Substitutions in an antibody Fv against ribosomal protein uL23

The target is archaeal large ribosomal subunit protein uL23: MKRTIILEKVKATEKVVRQIETENVLVFVVDRSISKPEIKKEVENVFDVEVQKVRTHTSKNKKIAYVKLKPEFVAADVATKLGVI

The starting Fv, with VH and VL each numbered sequentially: VH: EVQLVQSGAEVKKPGASVKVSCKASGYTYTSRGAHWVRQAPGQGLEWIGGIIISDGSTKYRRKFQGRVTMTADTSTSTVYMELSSLRSEDTAVYYCTRGDLGGPGNGFYYWGQGTLVTVSS VL: DVQVTQSPSSLSASVGDRVTITCRSSQSLLTILGVNRLSWYLHKPGKAPQLLIYGASNRASGVPDRFSGSGSGTDFTLTISSLQPEDFATYYCLQHYSYPYTFGQGTKVEIK

Folding the sequences together gives this model.
């Protein structure tokens, strides 16, 4: 069973909110086994958006994905619908 | 406001083809995909296939594979579905539908008015 | 292919009744992002389908709050808390987790 955690509305930090608004980036916590191409495909399908770039940072048991949307799409709007901001 | 407007009703003979258009207007953001759904008389809703508008890639339900072609013309904001080798069981109302931009779980939010295609000998 | 099965196939109810419709999927619809790819639609003869619920539990814009969705994974429920005369329609669930996308067979709700 894959366990997936989105950086949630109740735990959104000032830094995460700033990245969403200024860098057009969505931030997710995903299982370490999930690849950048898989993250891109899932984000595009789930939110009906197009992804420009995925960056990841791996810590101990978790992977943090920074998903930059193409300019036609507004990450802040997606984050609002998710309840993160 | 977003509107999807489809081409008008069609009457066809078995073996013919039909091409239905669906023009989008009023989007402030571009949705990535477009889909076609039909309902035959007395039946439920049936997904036919979908297209990614930006690159034209398609997925079709297996029963339509080889008979359906979906295309997109981004310059006119129009998507098309062509169904060939028509049979009487293809008589149905055909809908185009698109998601809302950026919504989580992104359902079929916007629907065209439907196009009745009647296949009779 | 993923199958979704609705229950009941039809029901008859009075204005003000609480109505519950279930949708069961042959496999989990929960994505790696924690989103269920399950949506609910209302369909009246001569009209286009109308999205009611997306992501299993999110009400679409303009949908009255008497409509709610719940569930995750394989078992999902649409609830109408107090049925209104305009709610007479056929209701469908849709899985859009994996191709081919599949609708449930529909639940016809008739008002007495």
């Amino acid at each position: 069973m894959k366990r997936t955690i989105i950086l949630e509305k109740v735990k959104a930090t000032e830094k995460v909110v700033r990245q969403i608004e200024t860098e057009n980036v969505l931030v997710f916590v995903v299982d370490r086994s999930i690849s950048k191409p898989e993250i891109k495909k899932e984000v595009e399908n789930v939110f009906d958006v197009e992804v420009q770039k995925v960056r990841t940072h791996t810590s101990k048991n978790k992977k943090i994905a920074y998903v930059k949307l193409k300019p036609e799409f507004v990450a802040a709007d997606v984050a609002t619908k998710l309840g993160v901001i | 406001e977003v509107q999807l407007v489809q081409s008008g009703a069609e009457v066809k003979k078995p073996g013919a083809s039909v091409k239905v258009s669906c023009k989008a207007s009023g989007y402030t953001y571009t949705s990535r995909g477009a889909h076609w759904v039909r309902q035959a008389p007395g039946q439920g809703l049936e997904w036919i296939g979908g297209i990614i508008i930006s690159d034209g890639s398609t997925k079709y339900r297996r029963k339509f594979q080889g008979r359906v072609t979906m295309t997109a013309d981004t310059s006119t904001s129009t998507v098309y579905m062509e169904l060939s080798s028509l049979r009487s069981e293809d008589t149905a109302v055909y809908y185009c539908t698109r998601g809302d931009l950026g919504g989580p779980g992104n359902g079929f939010y916007y629907w065209g008015q439907g196009t009745l295609v009647t296949v009779s000998s | 292919d993923v199958q979704v099965t609705q229950s009941p196939s039809s029901l008859s109810a009075s204005v003000g009744d609480r109505v519950t419709i279930t949708c069961r999927s042959s496999q989990s619809l929960l994505t790696i992002l924690g989103v269920n790819r399950l949506s609910w639609y209302l369909h009246k003869p001569g009209k286009a389908p109308q999205l009611l619920i997306y992501g299993a539990s999110n009400r679409a814009s303009g949908v009255p709050d008497r409509f709610s969705g719940s569930g995750s994974g394989t078992d999902f429920t649409l609830t109408i808390s107090s049925l209104q005369p305009e709610d007479f329609a056929t209701y469908y669930c849709l899985q859009h987790y994996s191709y081919p996308y599949t609708f449930g067979q529909g639940t016809k709700v008739e008002i007495k």

All structures and effects on binding described here are computed estimates, and none has been tested by experiment.

Candidate 1. VH G102 hydrogen-bonds to target F47, backbone to backbone, and VL L33 rests against target E42, V43 and V46. What does VH G102W/VL L33A do?

Result: The modelled interface deteriorates sharply, and no reliable bound arrangement emerges. Alanine probably gives up packing against the target helix, and tryptophan may crowd the VH loop, but the effects cannot be separated.

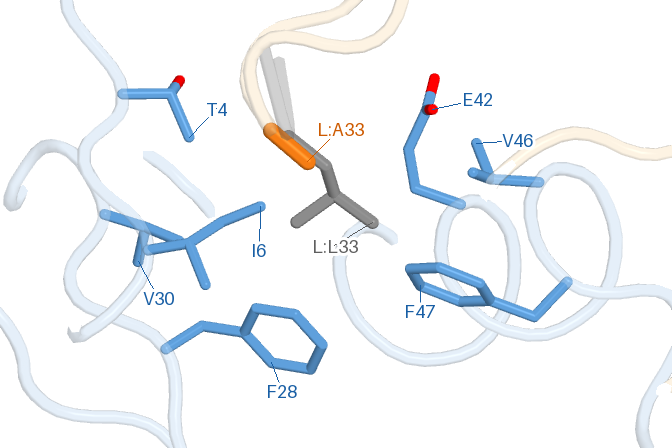
VL L33A is overlaid on the baseline pose near target F28, E42 and V46, with the old side chain gray, the new one orange and target residues blue. The close-ups each come from a single predicted structure, whose polar contacts are dashed; the discussion ignores those that don't recur across predictions.

Candidate 2. VH G105 shares a backbone hydrogen bond with target V46, which VL L33 also touches. How does VH G105A/VL L33F fare?

Result: This is expected to be a much weaker binder, and its placement is uncertain. Both substitutions add bulk near target V46, where there may be little room.

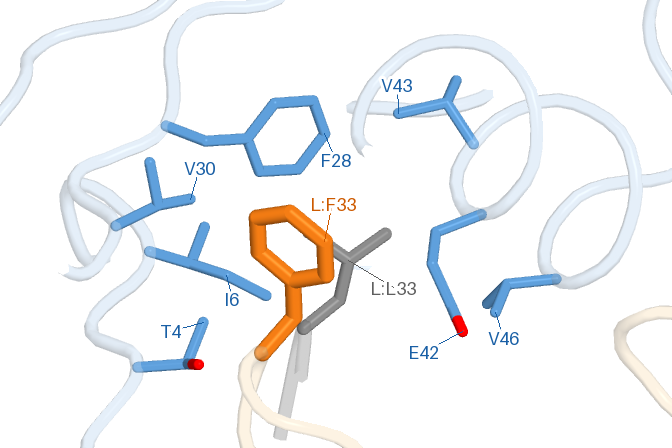
VL L33F is overlaid on the baseline pose beside target F28, E42, V43 and V46.

Candidate 3. VH N106 only grazes target V46, F47 and D48, while VL L33 sits on the helix bearing target V43. What follows from VH N106H/VL L33W?

Result: The pair is predicted to be strongly deleterious. There is no dependable structure to inspect, though tryptophan may be too large for the leucine's site.

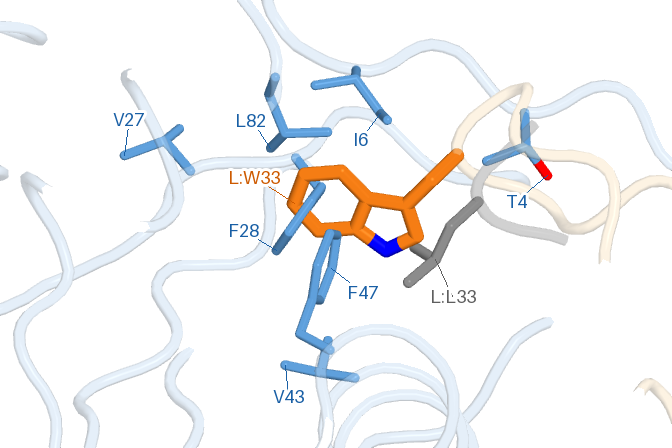
VL L33W is superimposed on the baseline pose among target F28, V43, F47 and L82.

Candidate 4. VH R32 forms a salt bridge with target E44, hydrogen-bonds to N45 and D48, and lies against V49 and E50. VL R37 bonds to the backbone of target N45 and touches V46. Is VH R32Q/VL R37K better or worse?

Result: A far weaker binder is predicted, with no trustworthy pose. Glutamine cannot form the salt bridge, which is a plausible cause, although the lysine may contribute.

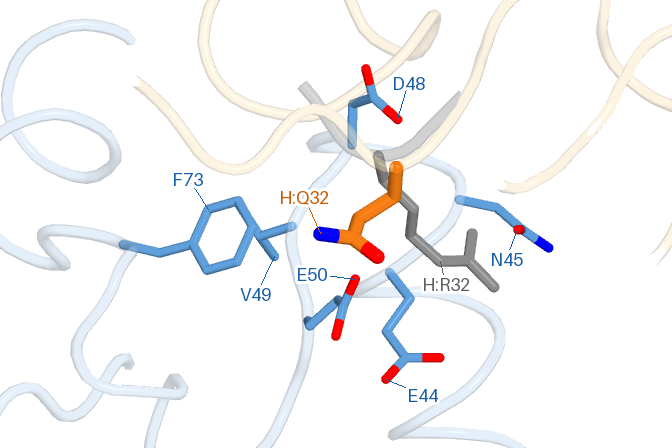
VH R32Q is overlaid on the baseline pose near target E44, N45, D48 and E50.

Candidate 5. VH P104 lies against target F47 and L82, and VH N106 makes only glancing contact. What is the effect of VH P104E/N106H?

Result: The modelled interface deteriorates greatly, leaving the new contacts unclear. Placing a charged glutamate against hydrophobic residues is probably costly, but the histidine cannot be excluded as a cause.

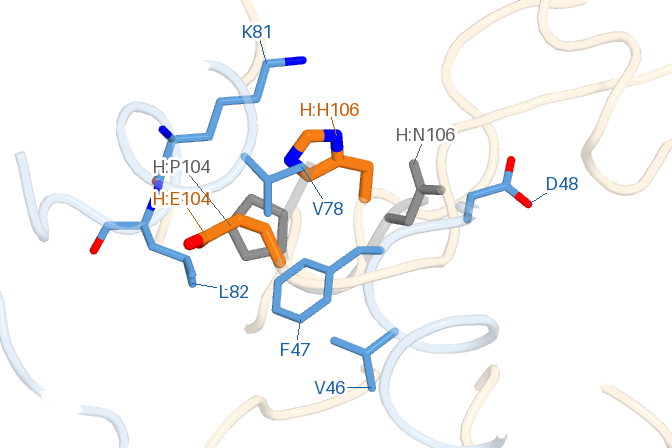
VH P104E/N106H is superimposed on the baseline pose beside target V46, F47, D48 and L82.

Candidate 6. VL L33 touches both acidic E42 and nonpolar V43 and V46 on the target. What happens with VL L33R alone?

Result: The substitution is predicted to be highly deleterious, and the Fv cannot be placed with confidence. The site apparently needs a nonpolar side chain, despite the nearby glutamate.

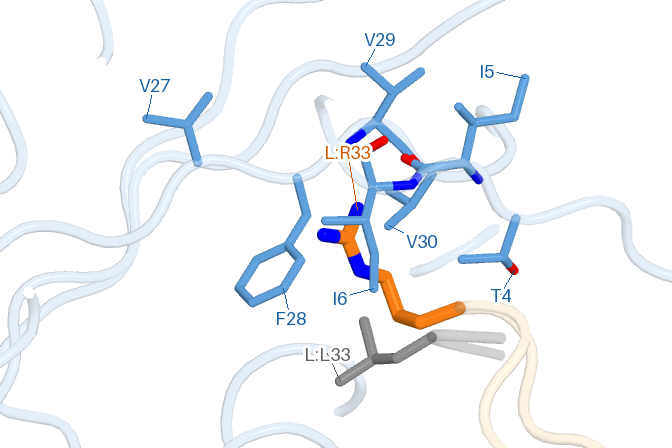
VL L33R is overlaid on the baseline pose near target I5, F28 and V30.

Candidate 7. VH G102 bonds to the backbone of target F47. VL I32 touches target I34 and E42 and has a backbone hydrogen bond with T4. How does VH G102Y/VL I32F compare?

Result: The pair is predicted to be neutral, so the starting design remains the baseline. The tyrosine loses the bond to target F47 but contacts V49, F73, D77 and V78 and bonds to the V74 backbone. The phenylalanine meets target E42 through packing and a backbone hydrogen bond. Gains and losses may cancel.

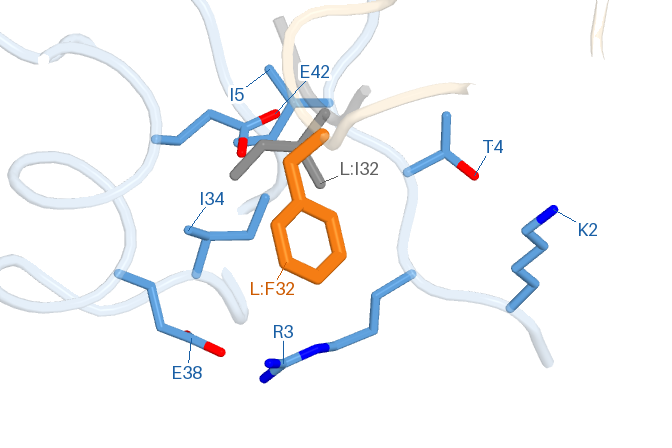
VL I32F is shown with target T4, I34, E38 and E42.

Candidate 8. VH G105 bonds to the backbone of target V46, which VH N106 brushes. What does VH G105R/N106T do?

Result: Much weaker binding is expected, and no convincing complex forms in the model. As in candidate 2, replacing this glycine may obstruct close backbone contact, though neither candidate isolates it.

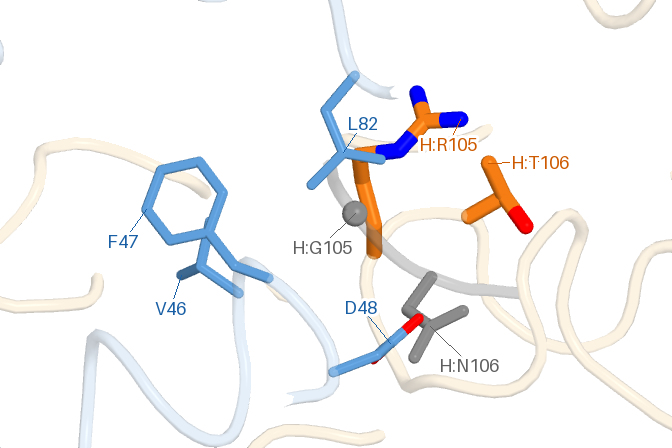
VH G105R/N106T appears beside target V46, F47, D48 and L82.

Candidate 9. VH L101 makes a backbone hydrogen bond with target K81. What comes of VH L101P?

Result: The modelled interface improves, and this becomes the baseline. The bond to target K81 persists, and VH T30 now touches target F73. Proline restricts the backbone, so it may hold CDR-H3 in a suitable shape.

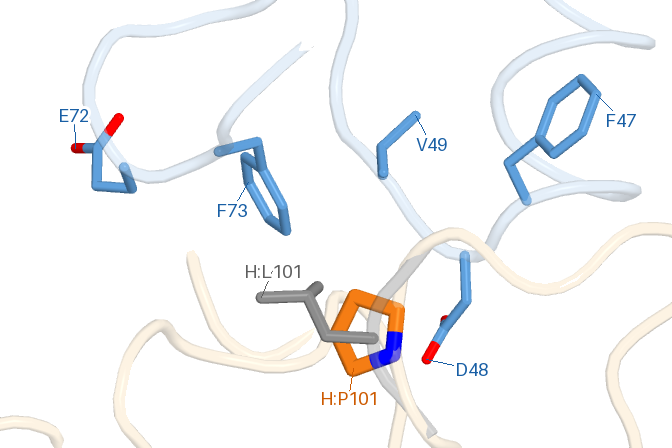
VH L101P is shown near target F47, D48, V49 and F73.

Candidate 10. VH G103 lightly touches target V46, F47 and K81, while VL I32 now lies against target R3, I34 and E42. How does VH G103S/VL I32F fare?

Result: This is expected to be a stronger binder, and both substitutions enter the baseline. The serine stays peripheral, whereas the phenylalanine contacts target V30, I34, E38, I39 and E42 and shares a backbone bond with I5. Elsewhere, VH P101 reaches target F73, VH N106 bonds to target F47 and VL T31 meets target E42, while VH R32 loses a backbone bond with target D48. Broader aromatic packing is a plausible reason, but VL I32F also appears in neutral candidate 7, so its context or the serine may matter.

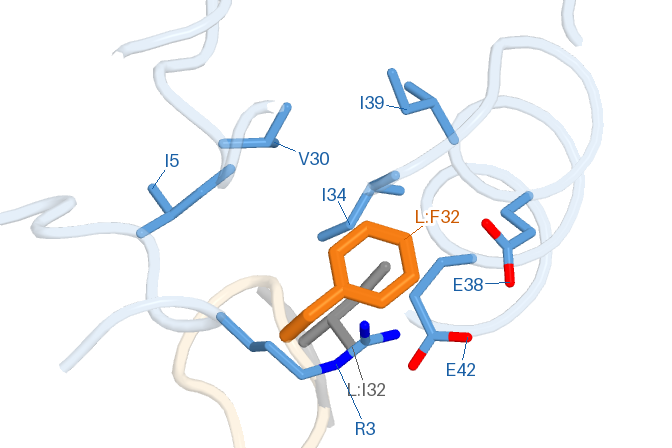
VL I32F is shown among target V30, I34, E38, I39 and E42.

Candidate 11. VH P104 touches target F47 and L82, and VL L33 now nestles among target I5, F28, E42, V43 and V46. What is the effect of VH P104Y/VL L33W?

Result: The modelled interface deteriorates severely, with no reliable pose. Both sites are largely hydrophobic, so ring size or shape is the likelier problem, at one position or both.

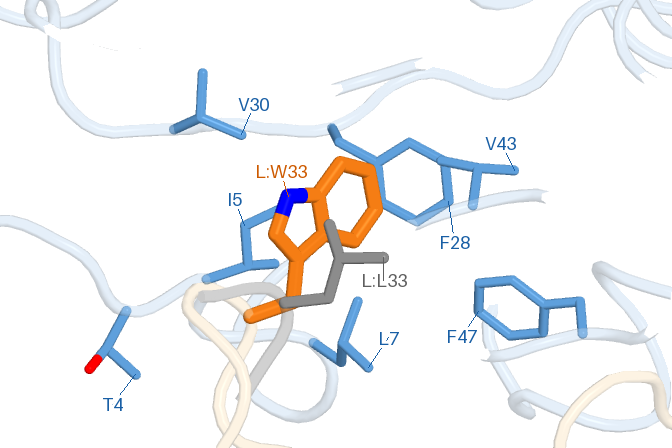
VL L33W is overlaid on the baseline pose near target I5, F28, V43 and F47.

Candidate 12. VH R32 pairs with target E44 and also contacts N45, D48, V49 and E50. What happens with VH R32Y?

Result: This substitution is predicted to be strongly deleterious, and the bound arrangement becomes uncertain. Together with candidate 4, it suggests that this acidic patch needs a positive charge, which neither tyrosine nor glutamine supplies.

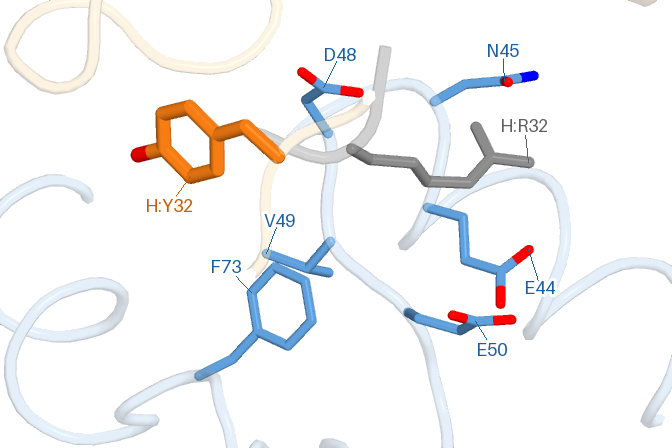
VH R32Y appears with target E44, N45, D48 and E50.

Candidate 13. VH G99 scarcely reaches target D48. Is VH G99L better or worse?

Result: A weaker binder is expected, so the baseline stands. Leucine presses against target D48 and VH N106 gains a bond to target V46, but VH G33 loses its bond to target D48, and VH Y29 and P101 lose packing with target V74 and F73, respectively. A branched nonpolar group beside the aspartate may displace its neighbours.

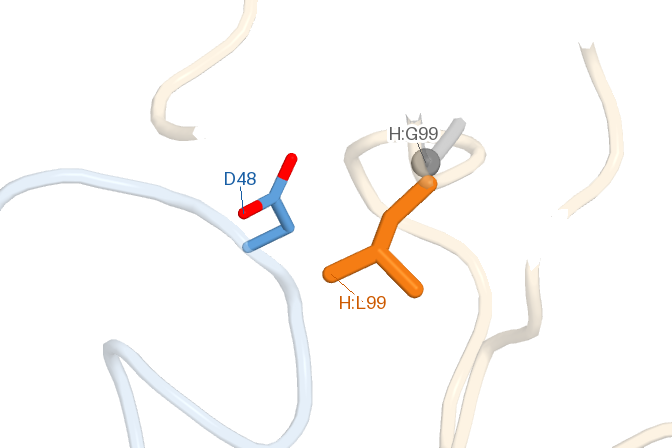
VH G99L is shown beside target D48.

Candidate 14. VH S103 skims target V46, F47 and K81. VL R37 lies against target N45 and V46 and bonds to the N45 backbone. What does VH S103T/VL R37M do?

Result: The pair is predicted to be beneficial and is carried forward. Threonine remains marginal, and methionine keeps the packing without the hydrogen bond. VL Y97 and Y101 gain bonds to target N45, VH R32 trades its bond with target N45 for a backbone bond with D48, and VH N106 loses its bond to target F47. Methionine may let CDR-L3 settle around target N45, although neither substitution is tested alone.

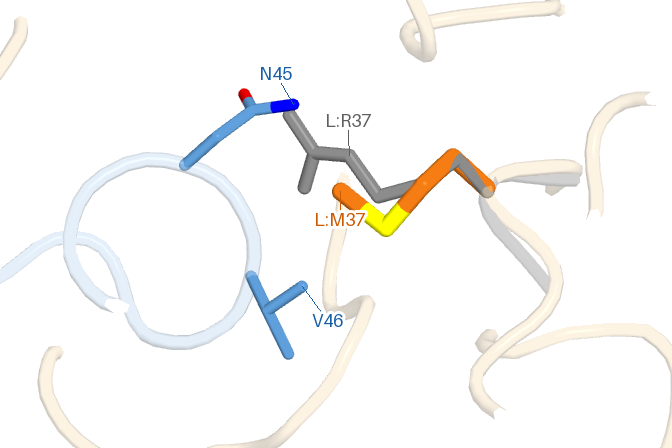
VL R37M is shown with target N45 and V46.

Candidate 15. VH G99 still makes only faint contact with target D48. How does VH G99K compare?

Result: Predicted binding is essentially unchanged, and the baseline keeps glycine. Lysine rests against target D48 without a salt bridge, while VH Y29 loses packing with target V74 and D77, and VH R32 loses a backbone bond with target D48. Its charge may suit the aspartate better than leucine does, offsetting the disturbance.

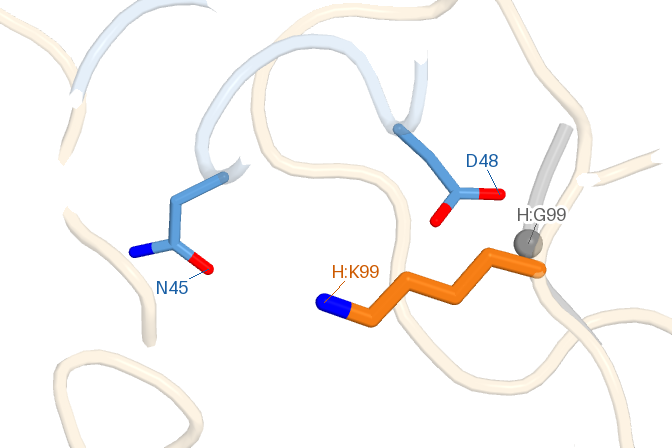
VH G99K appears near target N45 and D48.

The best design is candidate 14, which is expected to be a much stronger binder than the start. It carries VH L101P/G103T and VL I32F/R37M: VH: EVQLVQSGAEVKKPGASVKVSCKASGYTYTSRGAHWVRQAPGQGLEWIGGIIISDGSTKYRRKFQGRVTMTADTSTSTVYMELSSLRSEDTAVYYCTRGDPGTPGNGFYYWGQGTLVTVSS VL: DVQVTQSPSSLSASVGDRVTITCRSSQSLLTFLGVNMLSWYLHKPGKAPQLLIYGASNRASGVPDRFSGSGSGTDFTLTISSLQPEDFATYYCLQHYSYPYTFGQGTKVEIK

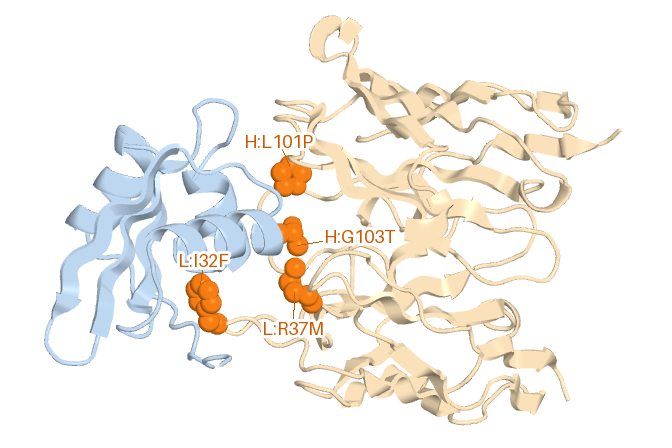
The final complex shows the target in pale blue and the binder in pale orange, with side chains that differ from the start as orange spheres.

Against this target, the predictions favor nonpolar VL side chains along the helix spanning target E38 to F47: phenylalanine at VL 32, leucine at 33, valine at 35 and methionine at 37, with VL Y97 and Y101 hydrogen-bonding to target N45. On VH, they favor complementary charges, with R32 facing target E44 and D100 facing target K81. VH Y29 covers target F73, V74 and D77, while VH G33 and S54 bond to target D48 and E50.

In CDR-H3, they favor a compact loop that binds largely through its backbone: prolines at VH 101 and 104, threonine at 103, and glycines at 102 and 105 against target F47 and V46. They argue most directly against arginine at VL 33, tyrosine at VH 32 and leucine at VH 99. Paired substitutions also suggest, less certainly, avoiding a change of size at VL 33 or replacements at VH 104 to 106.